# Side-chain substitutions in a minibinder against a 2Fe-2S ferredoxin-type domain

This site asks a binder to cover nonpolar side chains carried mostly on loops, where methionines, prolines and a tryptophan lie close to charged lysines. The target is the 2Fe-2S ferredoxin-type domain of the chimpanzee mitochondrial NADH-ubiquinone oxidoreductase 75 kDa subunit.

Target sequence: NLIEVFVDGQSVMVEPGTTVLQACEKVGMQIPRFCYHERLSVAGNCRMCLVEIEKAPKVVAACAMPVMKGWNILTNSKK

Starting design, a helical minibinder of 69 residues: GELSDEEVEELREEYKAVVETAAKILKGKDIEEFDEFFEIFASFLSDSEHKIFRAVWDEEIAKVLKAKG

Backbone model:
């Protein structure tokens, strides 16, 4: 039941319900986790784990956003 | 362009897993944050997919808000 998502264009197979953070870790990418480290799972106040999803209108908090099939997560975005 | 019953069921299964994860992350947070998550997901969906996702979203979020059964 794996779905295909992309991290900077690199295909990775993950289970449905995987978060952006988890997908990035599967390809060896580390996303800053200040919000996770400093506070319990409060993602709304932390801007250090923001990543861009291709075609998304806004950046997302990597630790708080599950991925959907076909998403291309952009970790080297200038946002 | 209509989705078959099989395609609808496959989409519902995938969306259920996504929404269950989102609901766990958002548990105890403001309802407005749920709406923001929904809009991000919806921006990637066709009109047909949007309706299916909305139905799954409403079902799963209601479960989290109601109680653990």
């Amino acid at each position: 039941n794996l779905i295909e998502v992309f991290v900077d264009g690199q295909s990775v197979m993950v289970e449905p319900g995987t978060t952006v953070l988890q997908a990035c870790e599967k390809v060896g990418m580390q996303i800053p986790r200040f919000c996770y480290h400093e506070r319990l799972s409060v993602a709304g106040n932390c801007r250090m784990c923001l990543v861009e999803i291709e075609k998304a209108p806004k950046v997302v908090a990597a630790c708080a956003m599950p991925v959907m099939k076909g998403w291309n997560i952009l970790t080297n975005s200038k946002k | 362009g209509e989705l078959s019953d099989e395609e609808v069921e496959e989409l519902r299964e995938e969306y259920k897993a996504v929404v269950e994860t989102a609901a766990k992350i958002l548990k105890g947070k403001d309802i407005e944050e749920f709406d923001e998550f929904f809009e991000i997901f919806a921006s990637f969906l066709s009109d047909s997919e949007h309706k299916i996702f909305r139905a799954v979203w409403d079902e799963e979020i209601a479960k989290v808000l109601k109680a653990k059964g």

All structures and outcomes here are computed predictions, with no laboratory measurement behind them. Each candidate makes one substitution in the running best, which is initially the starting design.

## F44→I

Binder loop residue F44, which lies against target I53, K55, A56 and W71, becomes isoleucine. Predicted affinity is essentially unchanged, and the substitution is not kept. I44 reaches only W71, while binder E36 gains a salt bridge to target K58. Gains elsewhere may offset the lost packing, or the ring may contribute little.

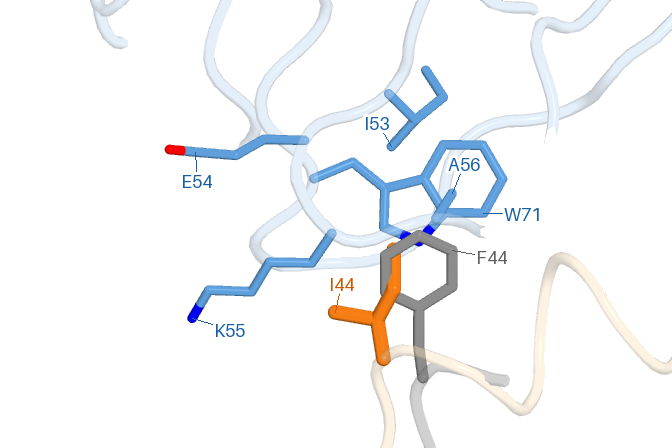
F44→I, with the old side chain in gray, the new one in orange, and target I53, K55, A56 and W71 in blue. Only one of the repeated predictions is pictured each time, with dashes for its possible hydrogen bonds; the text follows the consensus of the predictions, so the two can differ.

## K29→H

Histidine replaces binder K29, a loop residue that only grazes target S41 and V42. The candidate scores level with the running best. H29 rests against target R39 and L40 and hydrogen-bonds to their backbone. Binder I40 and L45 lose their methionine contacts, which may cancel any benefit.

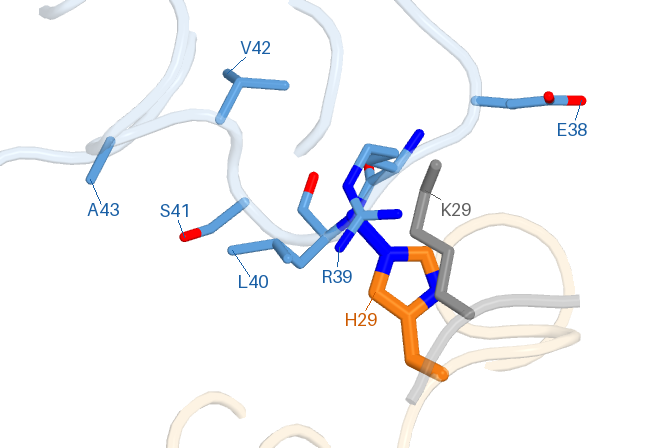
K29→H beside target R39, L40, S41 and V42.

## A17→T

In the binder's first helix, A17 touches target P16 and is changed to threonine. Predicted affinity holds steady. T17 meets the same proline, suggesting that the added hydroxyl and methyl groups find nothing further to engage.

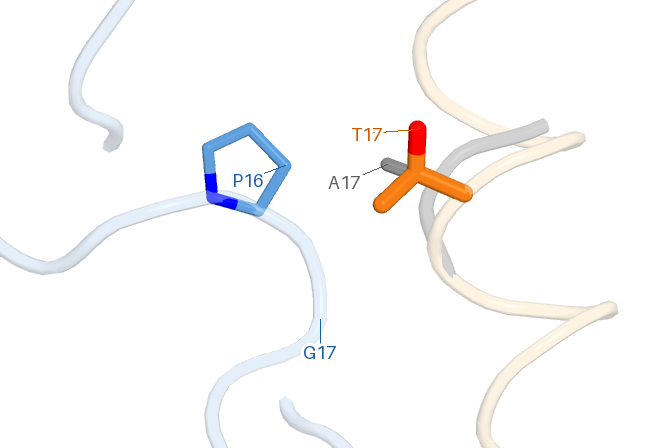
A17→T with target P16 and G17.

## F44→M

Flexible methionine takes the place of binder F44 and its ring contacts with target I53, K55, A56 and W71. The score is about the same. M44 retains all but K55, so an aromatic ring seems unnecessary here.

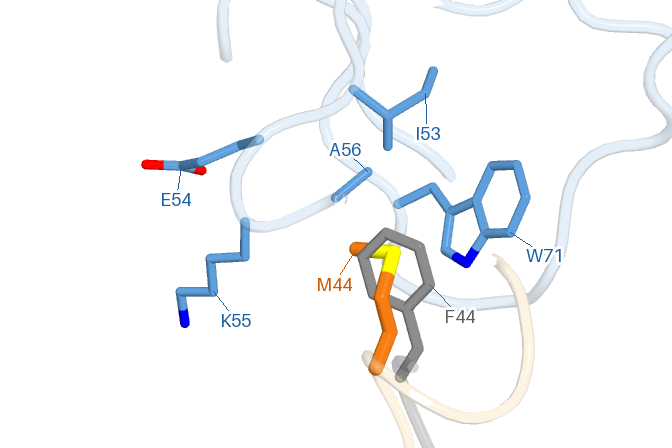
F44→M near target I53, K55, A56 and W71.

## F44→Y

Tyrosine adds a hydroxyl to the same binder ring, beside target I53, K55, A56 and W71. This substitution is predicted to destabilize the complex. The binder can no longer be placed reliably, so no contacts explain the loss. One possibility is that a hydroxyl at the tip of a rigid ring is hard to accommodate.

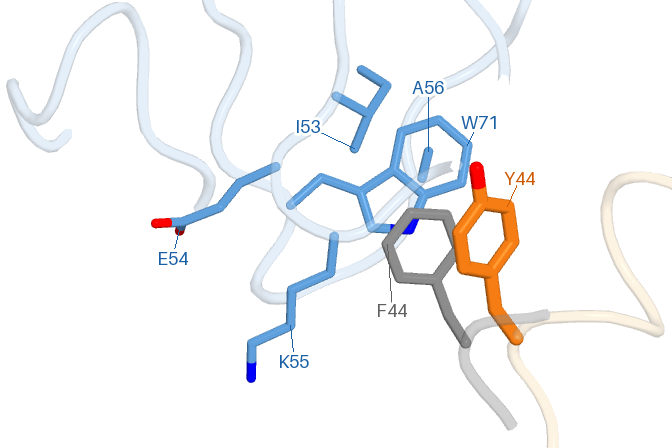
F44→Y with target I53, K55, A56 and W71.

## K29→W

Binder K29, in marginal contact with target S41 and V42, becomes tryptophan. The candidate scores slightly below the running best. W29 leans on target R47, which also forms a salt bridge with binder E33, while binder L45 leaves target M68. Histidine loses that contact without penalty, so the small cost may instead come from fitting the bulkier indole.

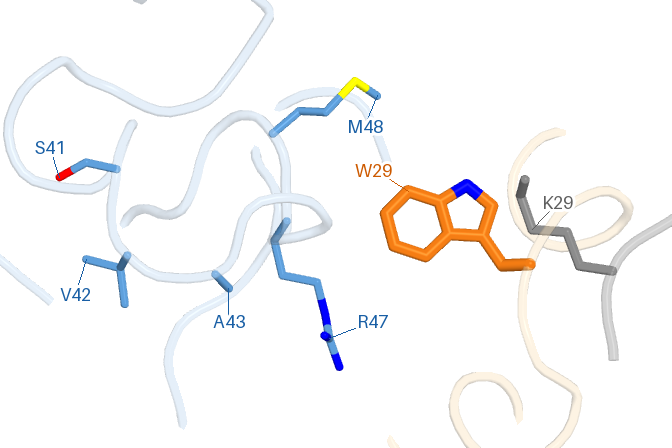
K29→W among target S41, V42 and R47.

## E14→Q

Glutamine removes the charge of binder E14, a first-helix residue that brushes target K69. There is no clear shift in predicted affinity. Q14 meets target P16, and binder L26 and K29 reach target A43, but binder F37 loses target A64 and M65. The exchange appears roughly even.

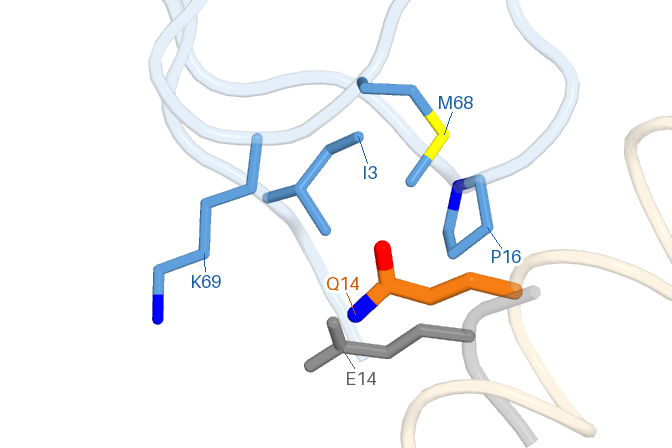
E14→Q near target I3, P16, M68 and K69.

## F41→V

From the second helix, binder F41 covers target M65, P66, M68 and W71. With the much smaller valine in its place, the candidate scores on a par with the running best. V41 keeps only M68 and W71. The full bulk of phenylalanine seems dispensable, although a new hydrogen bond from binder K29 to the backbone of target A43 may compensate.

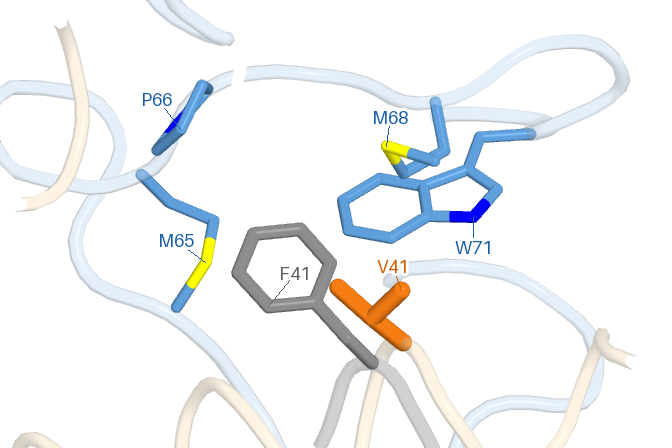
F41→V facing target M65, P66, M68 and W71.

## T21→V

Binder T21, in the first helix, contacts target G17 and P66 and hydrogen-bonds to the G17 backbone. Valine, similar in shape but without a hydroxyl, leaves predicted affinity about where it was. V21 preserves the packing, which suggests that the hydrogen bond adds little net stability.

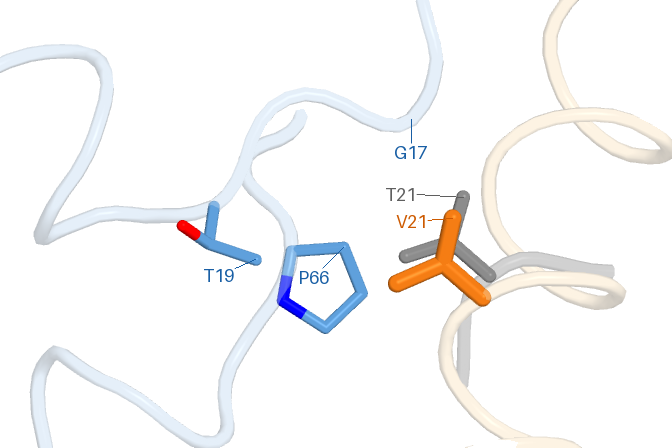
T21→V beside target G17, T19 and P66.

## L45→W

Binder loop residue L45, which rests on target M68, is enlarged to tryptophan. Predicted affinity is lower. W45 still touches M68, but binder F53 no longer does. The indole probably crowds the side chains gathered around this methionine, and new contacts elsewhere do not make up the difference.

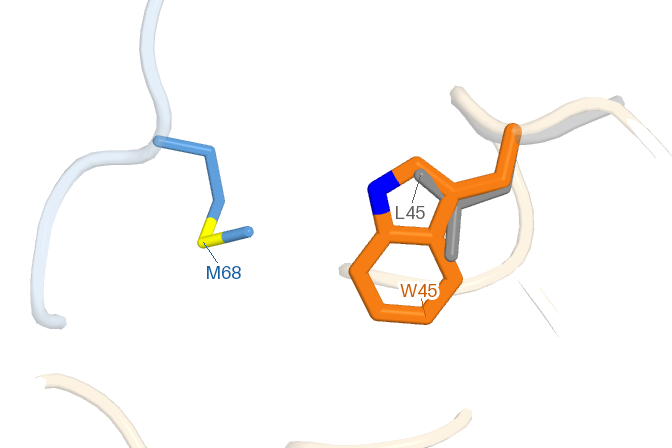
L45→W next to target M68.

## V18→Y

Tyrosine replaces binder V18, which sits in the first helix against target P66. The candidate scores below the running best. No dependable arrangement of the complex emerges, so the cause is uncertain. A long aromatic side chain may simply not fit where the helix approaches the target loop.

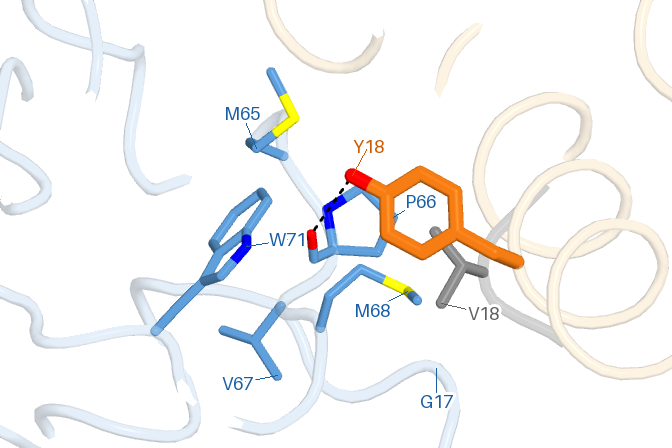
V18→Y with target G17, M65, P66 and M68.

## F41→W

Binder F41 becomes tryptophan, presenting a larger ring system to its target partners M65, P66, M68 and W71. The modelled stability of the complex hardly moves. W41 keeps these contacts and adds a hydrogen bond to the P66 backbone. The cost of housing the indole and stripping water from it may absorb that gain.

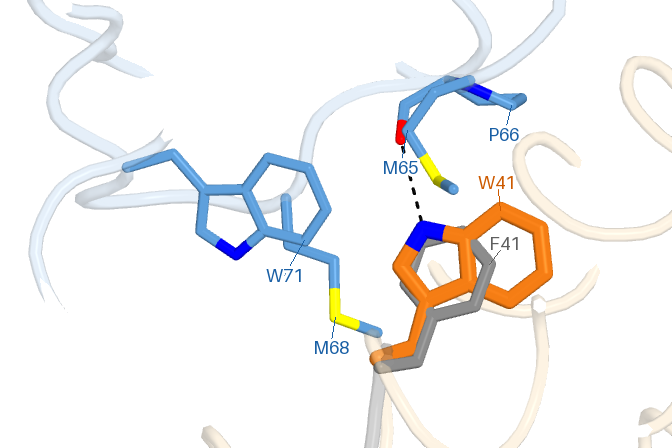
F41→W against target M65, P66, M68 and W71.

## F53→I

In the binder's third helix, F53 contacts target M68 and is changed to isoleucine. The two designs score alike. The isoleucine also reaches M68, so an aliphatic side chain apparently serves as well as the ring.

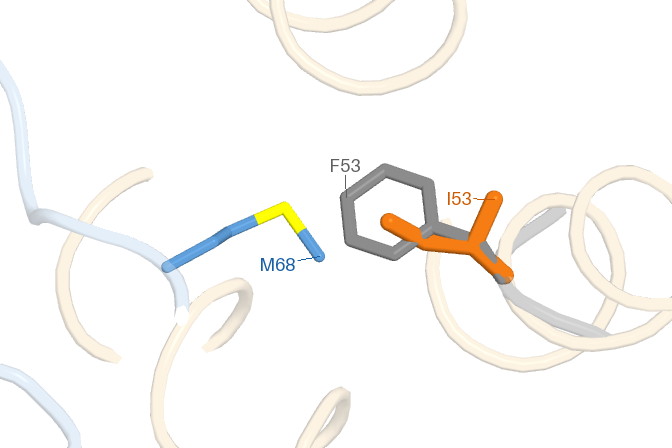
Binder F53→I beside target M68.

## K29→F

Phenylalanine replaces binder K29, which skims target S41 and V42. Predicted affinity is comparable to that of the running best. F29 settles against target C35, R39 and A43, while binder I40, F44 and L45 give up some packing. As with histidine, contact at this edge seems to be traded for contact elsewhere.

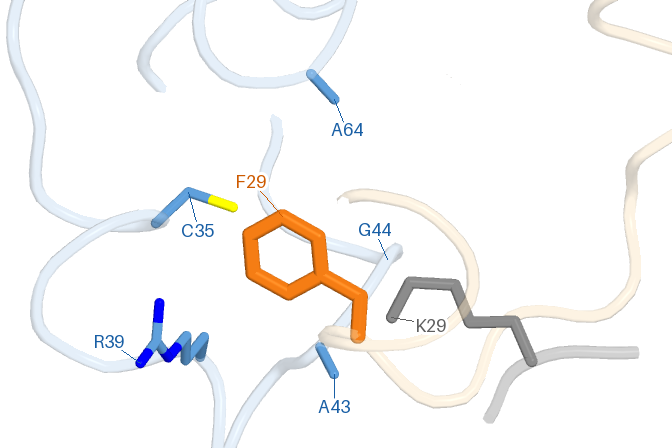
K29→F, with the old binder laid onto the new pose, near target C35, R39 and A43.

## K24→R

Binder K24, a first-helix residue with no persistent target contact, becomes arginine. The substitution is predicted to be neutral, and the starting design remains the running best. R24 keeps the positive charge and likewise fails to engage the target, which probably accounts for the result.

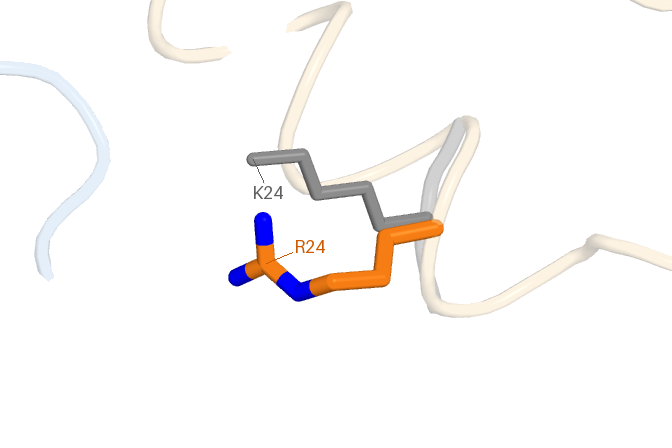
K24→R, with no target residue close enough to draw.

## F41→L

Leucine replaces binder F41 over target M65, P66, M68 and W71. This substitution is predicted to stabilize the complex, and the candidate becomes the running best. L41 keeps all of these partners. Elsewhere, binder E36 gains the salt bridge to target K58, and binder F37 loses target A64.

That salt bridge also appears in candidates that do not improve, so it is unlikely to be the whole explanation. Shape is a more plausible one: leucine spans a patch that valine only partly covers, and it may fit more comfortably than the flat rings of phenylalanine or tryptophan.

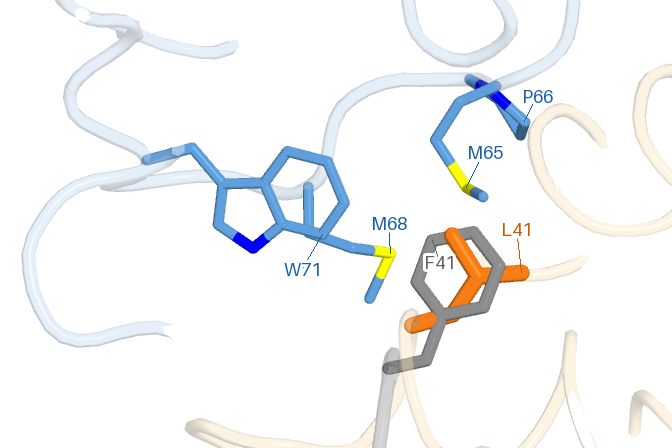
F41→L facing target M65, P66, M68 and W71.

## S43→F

Binder S43, in the second helix, touches target P57 in the starting design but has no lasting contact once L41 is present. With phenylalanine here, the candidate scores slightly above the running best and is carried forward. F43 lies on target A56 and P57, probably burying nonpolar surface that the small, polar serine leaves open.

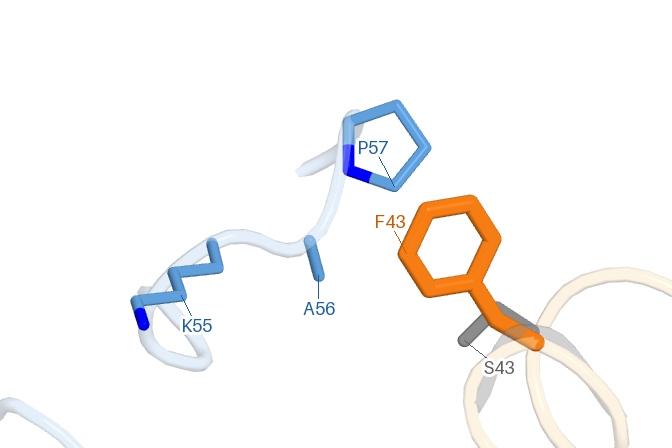
S43→F beside target K55, A56 and P57.

## V18→T

Binder V18, which now touches target P66 and M68, becomes threonine. Predicted affinity shows no real change, and valine stays. T18 keeps the same partners. Together with the tyrosine result, this suggests that compact shape matters more here than strictly nonpolar character.

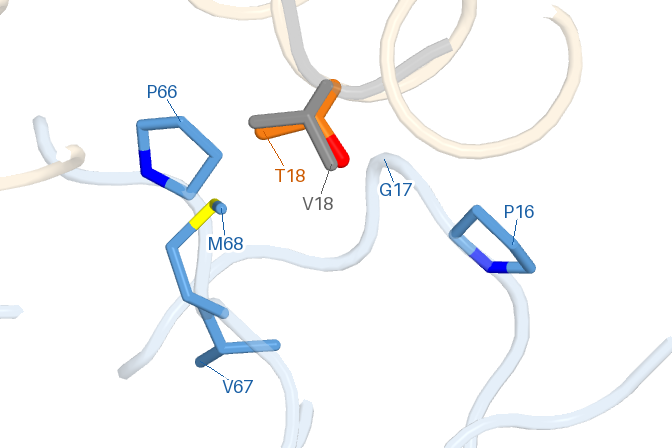
V18→T near target P16, P66 and M68.

## F44→D

Aspartate replaces binder F44, which in the running best contacts target K55, A56 and W71. Predicted affinity is slightly higher, and the substitution is kept. D44 makes no consistent target contact, but neighboring binder F43 extends onto target I53 and K55, and binder E36 adds packing against target K58.

Removing one ring may let the adjacent one take over its surface, and a negative charge may suit the nearby target lysines. Aspartate is tested only with L41 and F43 present, so its benefit may depend on them.

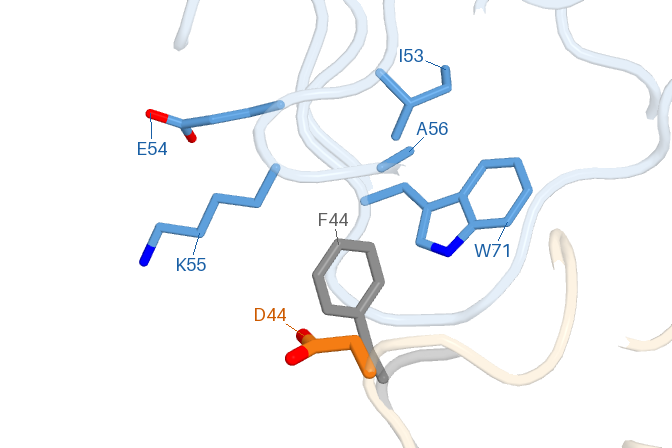
F44→D with target I53, K55, A56 and W71.

## The design with F41→L, S43→F and F44→D

Overall best sequence: GELSDEEVEELREEYKAVVETAAKILKGKDIEEFDEFFEILAFDLSDSEHKIFRAVWDEEIAKVLKAKG

This design scores far above the starting design, and its modelled interface is of moderate confidence.

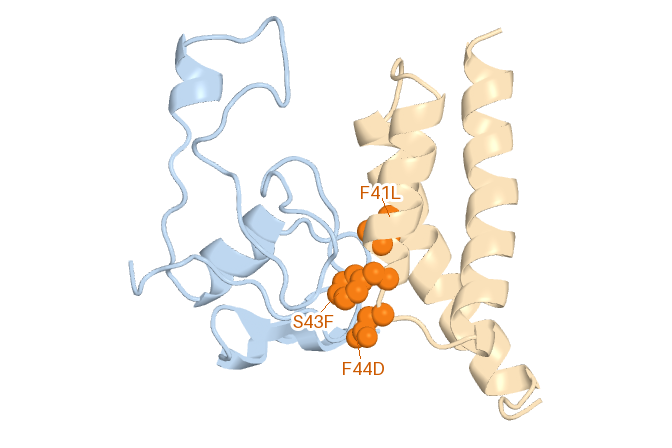
The final complex, with the target in pale blue, the binder in pale orange, and the side chains from F41→L, S43→F and F44→D as orange spheres.

The predictions favor closely fitted nonpolar cover over target M65, P66, M68 and W71. Leucine is the best residue tried at binder position 41. Around it, binder F37 and I40 meet target M65, while binder Y15, V18, L45 and F53 surround target M68. Position 18 suits a compact residue such as valine or threonine, and position 53 accepts isoleucine as well as phenylalanine. Binder E14, A17 and T21 line target P16 and G17 and tolerate the modest changes tried.

Along the target stretch from I53 to K58, the predictions favor phenylalanine at binder position 43 with aspartate beside it at 44, while binder E36 pairs with target K58. They disfavor tyrosine at binder positions 18 and 44, tryptophan at 45 and, mildly, tryptophan at 29. Extra hydrogen bonds or edge contacts do not in themselves raise predicted affinity, and the fit of the side chains on the nonpolar surface appears to matter more.